The surface that this binder covered was mostly helical: a patch of hydrophobic side chains, bordered by acidic residues, lysines and a few amides. It belonged to an ATP-binding region ATPase domain protein from Clostridia, and the binder was a 65-residue minibinder that met it with two helices and the loop between them. All structures and outcomes here were computed rather than measured, with each effect judged by comparing predicted interfaces.

The target had this sequence: MKVLKTYNSKVSSQKENICFLVKDIMKFLSDSSDVSEDVLFEIKVILNELLQNAIKHGNKEDASKSVEVSVGITADNHVYLIVEDEGEGYDLDCVCAKEEVPEEVTDVCDLKENGRGILIVKNLCDRIRLNKKGNKVIVFKSLK

The starting binder had this one: GLAEKLEIVRVYFQHIAQVFIENFKIAGEGTDEGIARTHRFFAELFLMIAPAVARQHEIERRRNQ

Structure prediction before any mutation:
Amino acid sequence: MKVLKTYNSKVSSQKENICFLVKDIMKFLSDSSDVSEDVLFEIKVILNELLQNAIKHGNKEDASKSVEVSVGITADNHVYLIVEDEGEGYDLDCVCAKEEVPEEVTDVCDLKENGRGILIVKNLCDRIRLNKKGNKVIVFKSLK
Amino acid sequence: GLAEKLEIVRVYFQHIAQVFIENFKIAGEGTDEGIARTHRFFAELFLMIAPAVARQHEIERRRNQ
């Protein structure tokens, strides 16, 4: 996988920072690729969900803690999004951390509030991965 | 039951749409057209995943019998 361009940022865990950070990332993507408006909107939704979870559930809105975001555009016309918080790192979906979670679509009714964003993100991207601690999310999505 | 689970998911998607709208009003993106686009997007997304929610509910119902 060849990475052509990257964007990196670190913001405090304040909800007010989400829209401005997402605006910066949307400009980076628009300037760096021929991405359609529909795909840009999907990425905007993904970022909003990932950042809400990192700030609200990961860092508990503790302004002394930060969220790191990395975005990269690959030569095969894909984007990766990496969001990392400083939280204790349970899975974004606590049901997924339990041994009973199937490989299929997760039942939202059994999920804790922080797991509901995973359902939306899974349906908008090609791949989603969590680190073992659960405080770092990696999303991979086609720009076509 | 299934109808109750689907309603919970639908309400969740409406809530997420509202959070999205509120987050981007600060950046000046709260136009009537942007709000309508957002609600339409999440409503359509819910309809796309509702069959998968129903299949998972049936799997769990059979496991609990």

In the starting model, the binder's first helix ran from target L119 and I120, past V45 and N48, to C19. Its second helix lay alongside, reaching from target E37 and D38, across target F41, to N123. Each variant was made from the running best and compared with it, beginning with the starting design.

The first variant carried F13Y, in the binder's first helix, and it was predicted to bind worse. The phenylalanine had rested against target L119 and I120, whereas the tyrosine kept only I120. Farther along the helix, binder I16 lost touch with target E49, and binder V19 with target Q52. A hydroxyl is costly to bury among aliphatic side chains, and accommodating it may have nudged the helix.

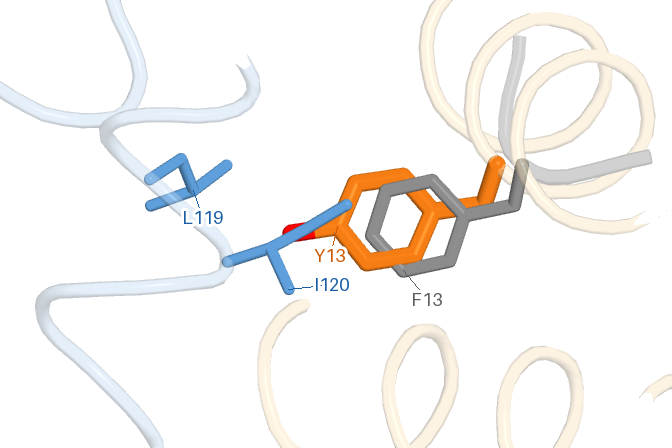
F13Y is shown with target L119 and I120, with the old side chain gray, the new one orange and the target's residues blue, as in all the close-ups. Only one of the repeated predictions is pictured each time, with dashes for its possible hydrogen bonds; only those that persist from model to model count as bonds in the text.

With E60L, near the far end of the second helix, the modelled interface deteriorated. The glutamate had made no consistent contact with the target, yet the leucine variant could not be placed with confidence. The contacts did not explain this result.

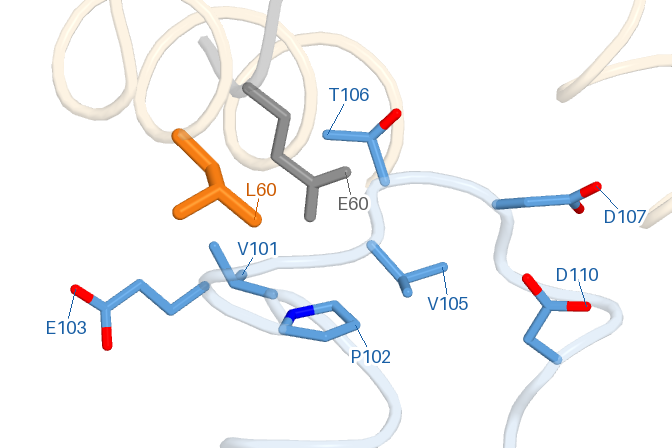
E60L is shown with target V101, P102, E103, V105, T106, D107 and D110.

I49F, also in the second helix, came out behind in the prediction. The isoleucine had sat against target L119 and N123, and the phenylalanine kept N123 but exchanged L119 for V105. Contacts also disappeared along the first helix, between binder I16 and target E49, binder V19 and target Q52, and binder F24 and target C19. That spread suggested that the larger ring had altered how the whole binder sat.

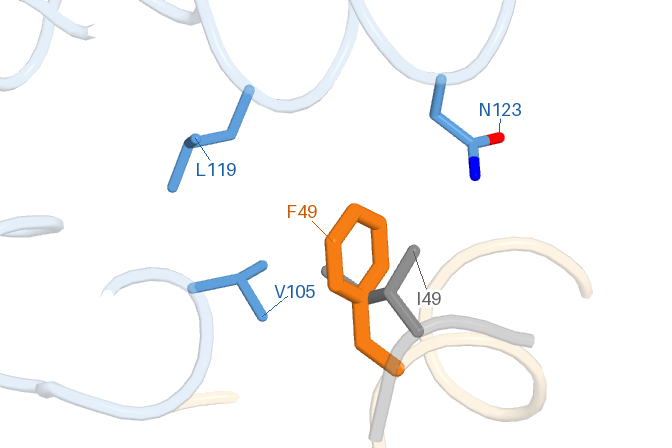
I49F appears beside target V105, L119 and N123.

The next mutation was L45W, and predicted affinity was far lower. In the running best, this second-helix leucine leaned on target I120, as binder F13, I16 and F42 also did. The tryptophan variant had no reliable bound arrangement, so its contacts could not be read. A plausible explanation was that an indole needed more room than this shared site offered.

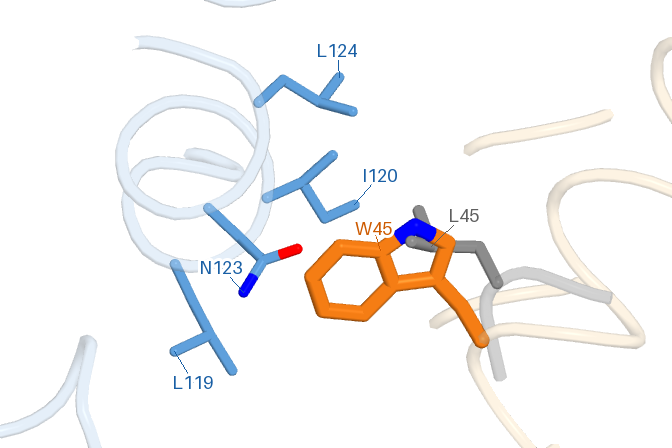
L45W is drawn with target L119, I120, N123 and L124.

One turn earlier on the binder, F41V was predicted to be strongly deleterious. The binder's phenylalanine had nestled among the target's own F41, E42, V45 and L124, bridging two target helices. With valine there, the binder's position became uncertain. The short, branched side chain probably could not reach across the space that the ring had filled.

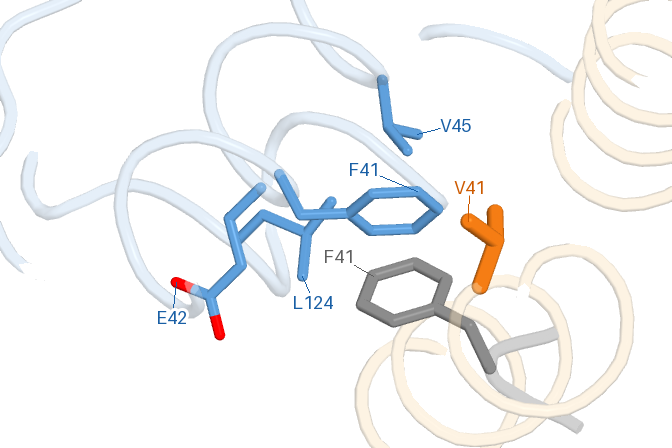
F41V, laid onto the earlier design's pose, is shown with target F41, E42, V45 and L124.

Its neighbour was changed in F42L, and this variant fell far behind in the prediction. Binder F42 had touched both V45 and I120 on the target, while the leucine version yielded no trustworthy complex. Leucine is hydrophobic and comfortable in a helix, so those qualities alone were apparently insufficient. The reach or flat shape of the ring seemed to matter too.

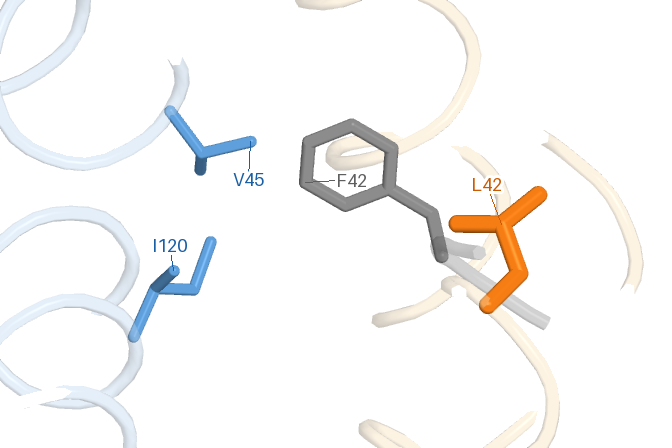
F42L is seen alongside target V45 and I120.

Back on the first helix, F24Y made the modelled interface deteriorate sharply. The phenylalanine had been surrounded by target C19, V22, K44 and N48, and the prediction could not settle on a placement for the tyrosine variant. Since the only addition was a hydroxyl at the tip of the ring, the site may have lacked either room for it or a suitable hydrogen-bond partner.

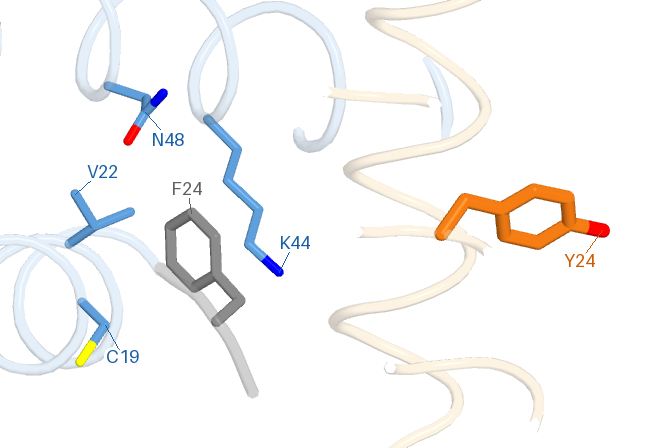
F24Y is superimposed on the earlier design's pose, with target C19, V22, K44 and N48.

The variant with R37Y, early in the second helix, was predicted to bind much worse. The arginine had done two jobs, forming salt bridges with target E37 and D38 and lying against target F41. No dependable binding geometry emerged with tyrosine. An aromatic ring could in principle supply some packing, but it carries no positive charge, so losing the pairing with this acidic edge was the likely cost.

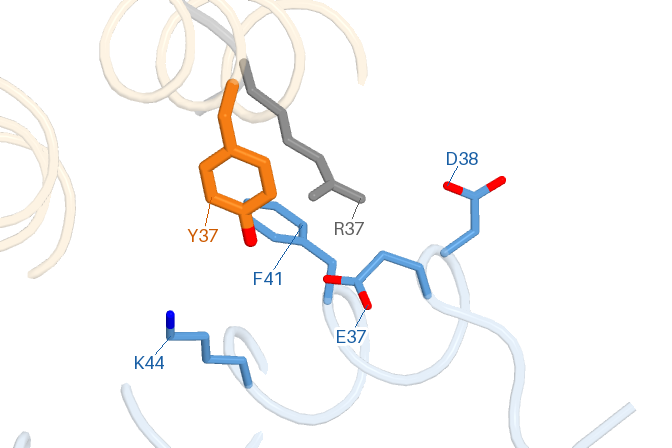
R37Y is overlaid on the earlier design's pose, with target E37, D38, F41 and K44.

In the binder's loop, E29D lowered the predicted affinity. The glutamate had formed a salt bridge with target K44, whereas the aspartate only grazed target K23. The charge was unchanged, but the side chain was one methylene shorter, which evidently left it out of reach of its partner.

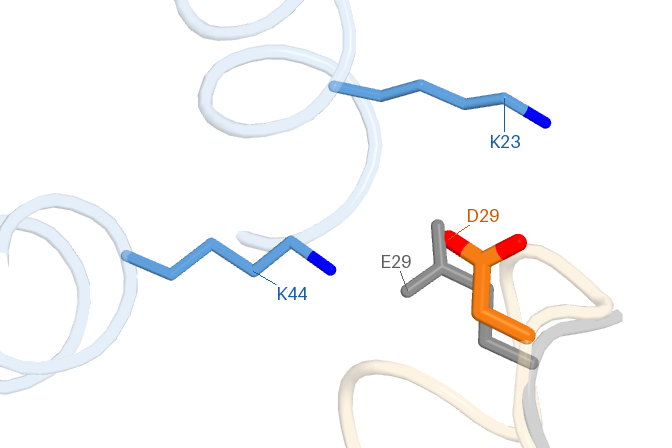
E29D is shown with target K23 and K44.

K5R, near the binder's amino terminus, was predicted to be deleterious. The lysine had no regular partner on the target. The arginine just brushed target D107, while binder V19 lost its contact with target Q52. The marginal new contact may not have made up for that loss, although the link between the two was unclear.

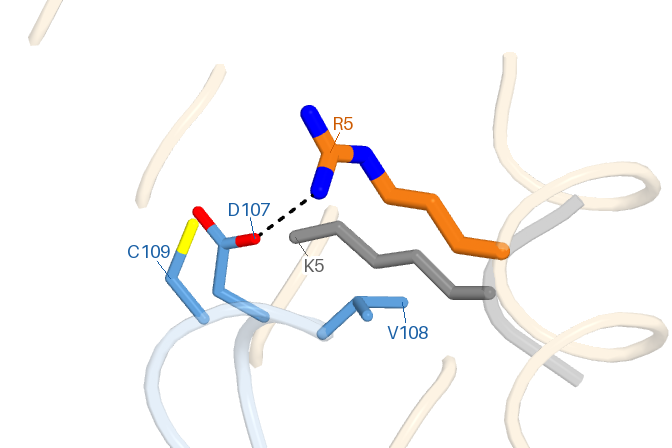
K5R appears with target D107, V108 and C109.

Binder position 42 came up again with F42W, and predicted affinity dropped steeply. Where phenylalanine had fitted against target V45 and I120, tryptophan left the binding mode unresolved. Taken with F42L, this pointed to a site with a narrow preference for shape, served by neither a smaller aliphatic group nor a larger aromatic one.

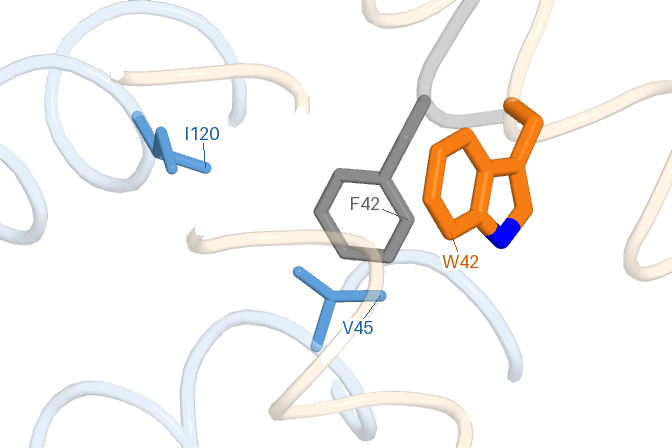
F42W is drawn next to target V45 and I120.

Then came F41Y on the binder, which finished far behind in the prediction. The original ring's contacts with target F41, E42, V45 and L124 gave way to a complex too uncertain to interpret. Valine had removed bulk here, and tyrosine kept the ring but added a polar tip. Both results were consistent with a snug, largely nonpolar site suited to phenylalanine.

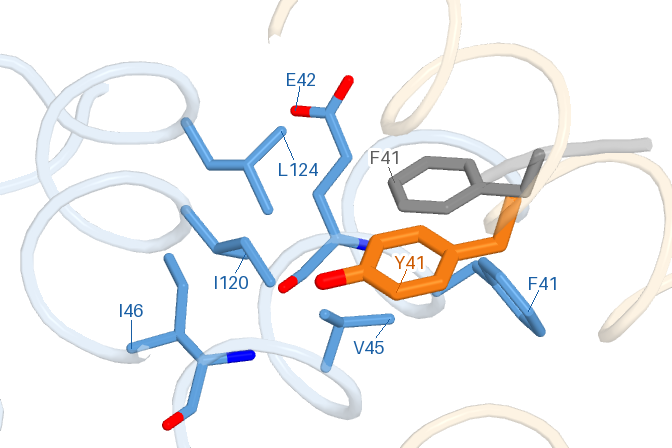
F41Y, placed on the earlier design's pose, is shown with target F41, E42, V45, I46, I120 and L124.

The L45V variant was predicted to bind worse. Leucine had reached target I120, but with valine the binder could not be positioned reliably. Valine is shorter and less favourable in a helix, and either property could have contributed. The penalty was smaller than for tryptophan, but leucine was favoured over both, and the starting design remained the running best.

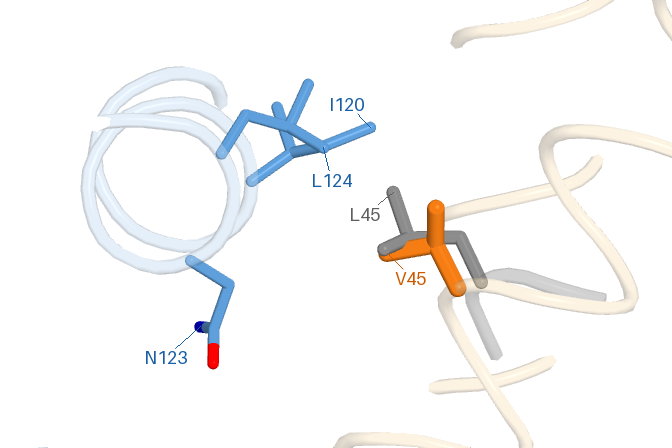
L45V is seen with target I120, N123 and L124.

With A52K, farther along the second helix, the modelled interface improved. The alanine had made no lasting contact, while the lysine reached target N123 and formed a hydrogen bond. Elsewhere, binder Y12 gained a contact with target I120, binder A27 lost one with target C19, and binder R37 lost its salt bridge to target D38. A long, flexible donor probably suited the amide at this edge of the site, enough to help offset those losses. A52K was carried forward in the running best.

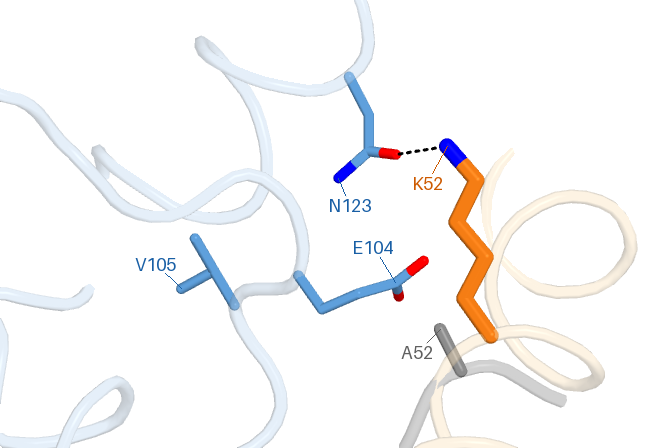
A52K is shown with target E104, V105 and N123.

On that background, F24L came out ahead in the prediction. The phenylalanine had contacted target C19, V22, K44 and N48, yet the leucine only skimmed K44, so its own contacts did not explain the gain. However, the backbone of binder A27 acquired a hydrogen bond to target K23, and binder R37 recovered its salt bridge with target D38. Perhaps the ring had been a tight fit, and a smaller residue let its surroundings settle. That reading also fitted the large penalty for the bulkier tyrosine. The running best became F24L/A52K.

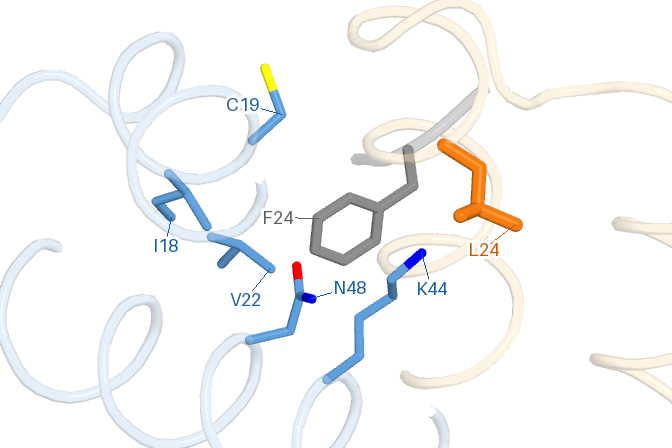
F24L appears with target I18, C19, V22, K44 and N48.

Adding E29Y to that design was predicted to be highly deleterious. The tyrosine lay against target K23, but the salt bridge to target K44 was gone, as was the hydrogen bond between the backbone of binder A27 and target K23. Aspartate had offered charge without length, and tyrosine offered length without charge, so the loop appeared to need both. The glutamate stayed.

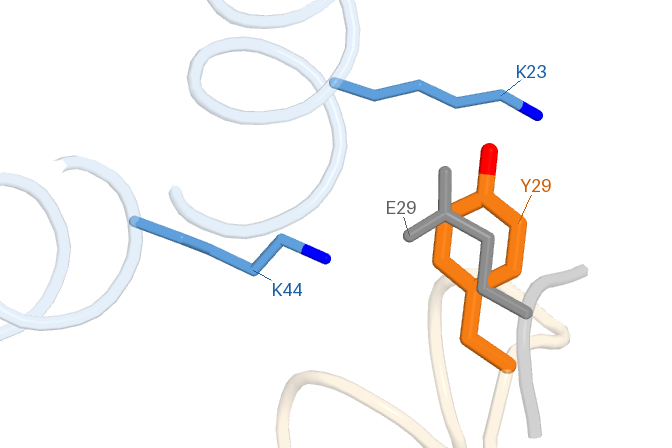
E29Y is drawn with target K23 and K44.

I16R, in the first helix of the F24L/A52K design, raised the predicted affinity. The isoleucine had rested against target E49 and I120, presenting a nonpolar group to an acidic residue. The arginine kept the I120 contact and formed a salt bridge with E49, plausibly because its hydrocarbon stem suited one neighbour and its charged tip the other. Along the same helix, binder N23 gained a hydrogen bond to target K15 and a contact with target C19, and binder I26 also met K15. This mutation was kept.

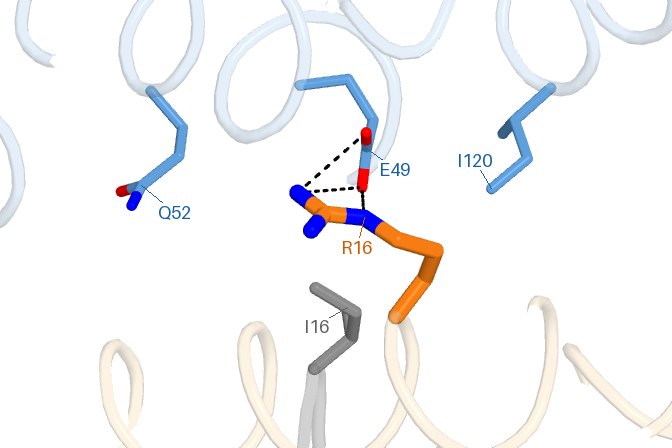
I16R is shown beside target E49, Q52 and I120.

The best design overall was therefore I16R/F24L/A52K. It was predicted to bind far better than the starting design, and its interface was modelled with confidence.

Its sequence was: GLAEKLEIVRVYFQHRAQVFIENLKIAGEGTDEGIARTHRFFAELFLMIAPKVARQHEIERRRNQ

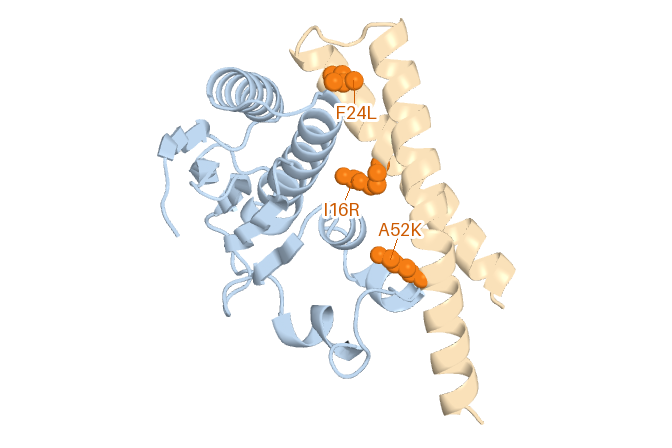
The whole final complex is shown with the target pale blue, the binder pale orange and the side chains of I16R/F24L/A52K as orange spheres.

What the predictions favoured against this target was, first, a closely fitted hydrophobic centre. That meant phenylalanine at binder position 41 against target F41, V45 and L124, phenylalanine at 42 against target V45 and I120, and leucine at 45 against target I120. Beside them, phenylalanine was preferred to tyrosine at binder position 13, and isoleucine to phenylalanine at 49. Binder Y12, F20, E22, N23, I26 and A27 also took part in the final interface, but their preferences were not tested.

Around that centre, the predictions favoured long, charged side chains matched to their partners: arginine at binder position 16 for target E49, arginine at 37 for target E37 and D38, glutamate at 29 for target K44, and lysine at 52 for target N123. At binder position 24 they preferred leucine to either aromatic residue, even though it scarcely met the target. They argued against adding hydroxyls to the rings at binder positions 13, 24 and 41, against shrinking or enlarging the central hydrophobic residues, and against taking charge or reach away from a salt bridge.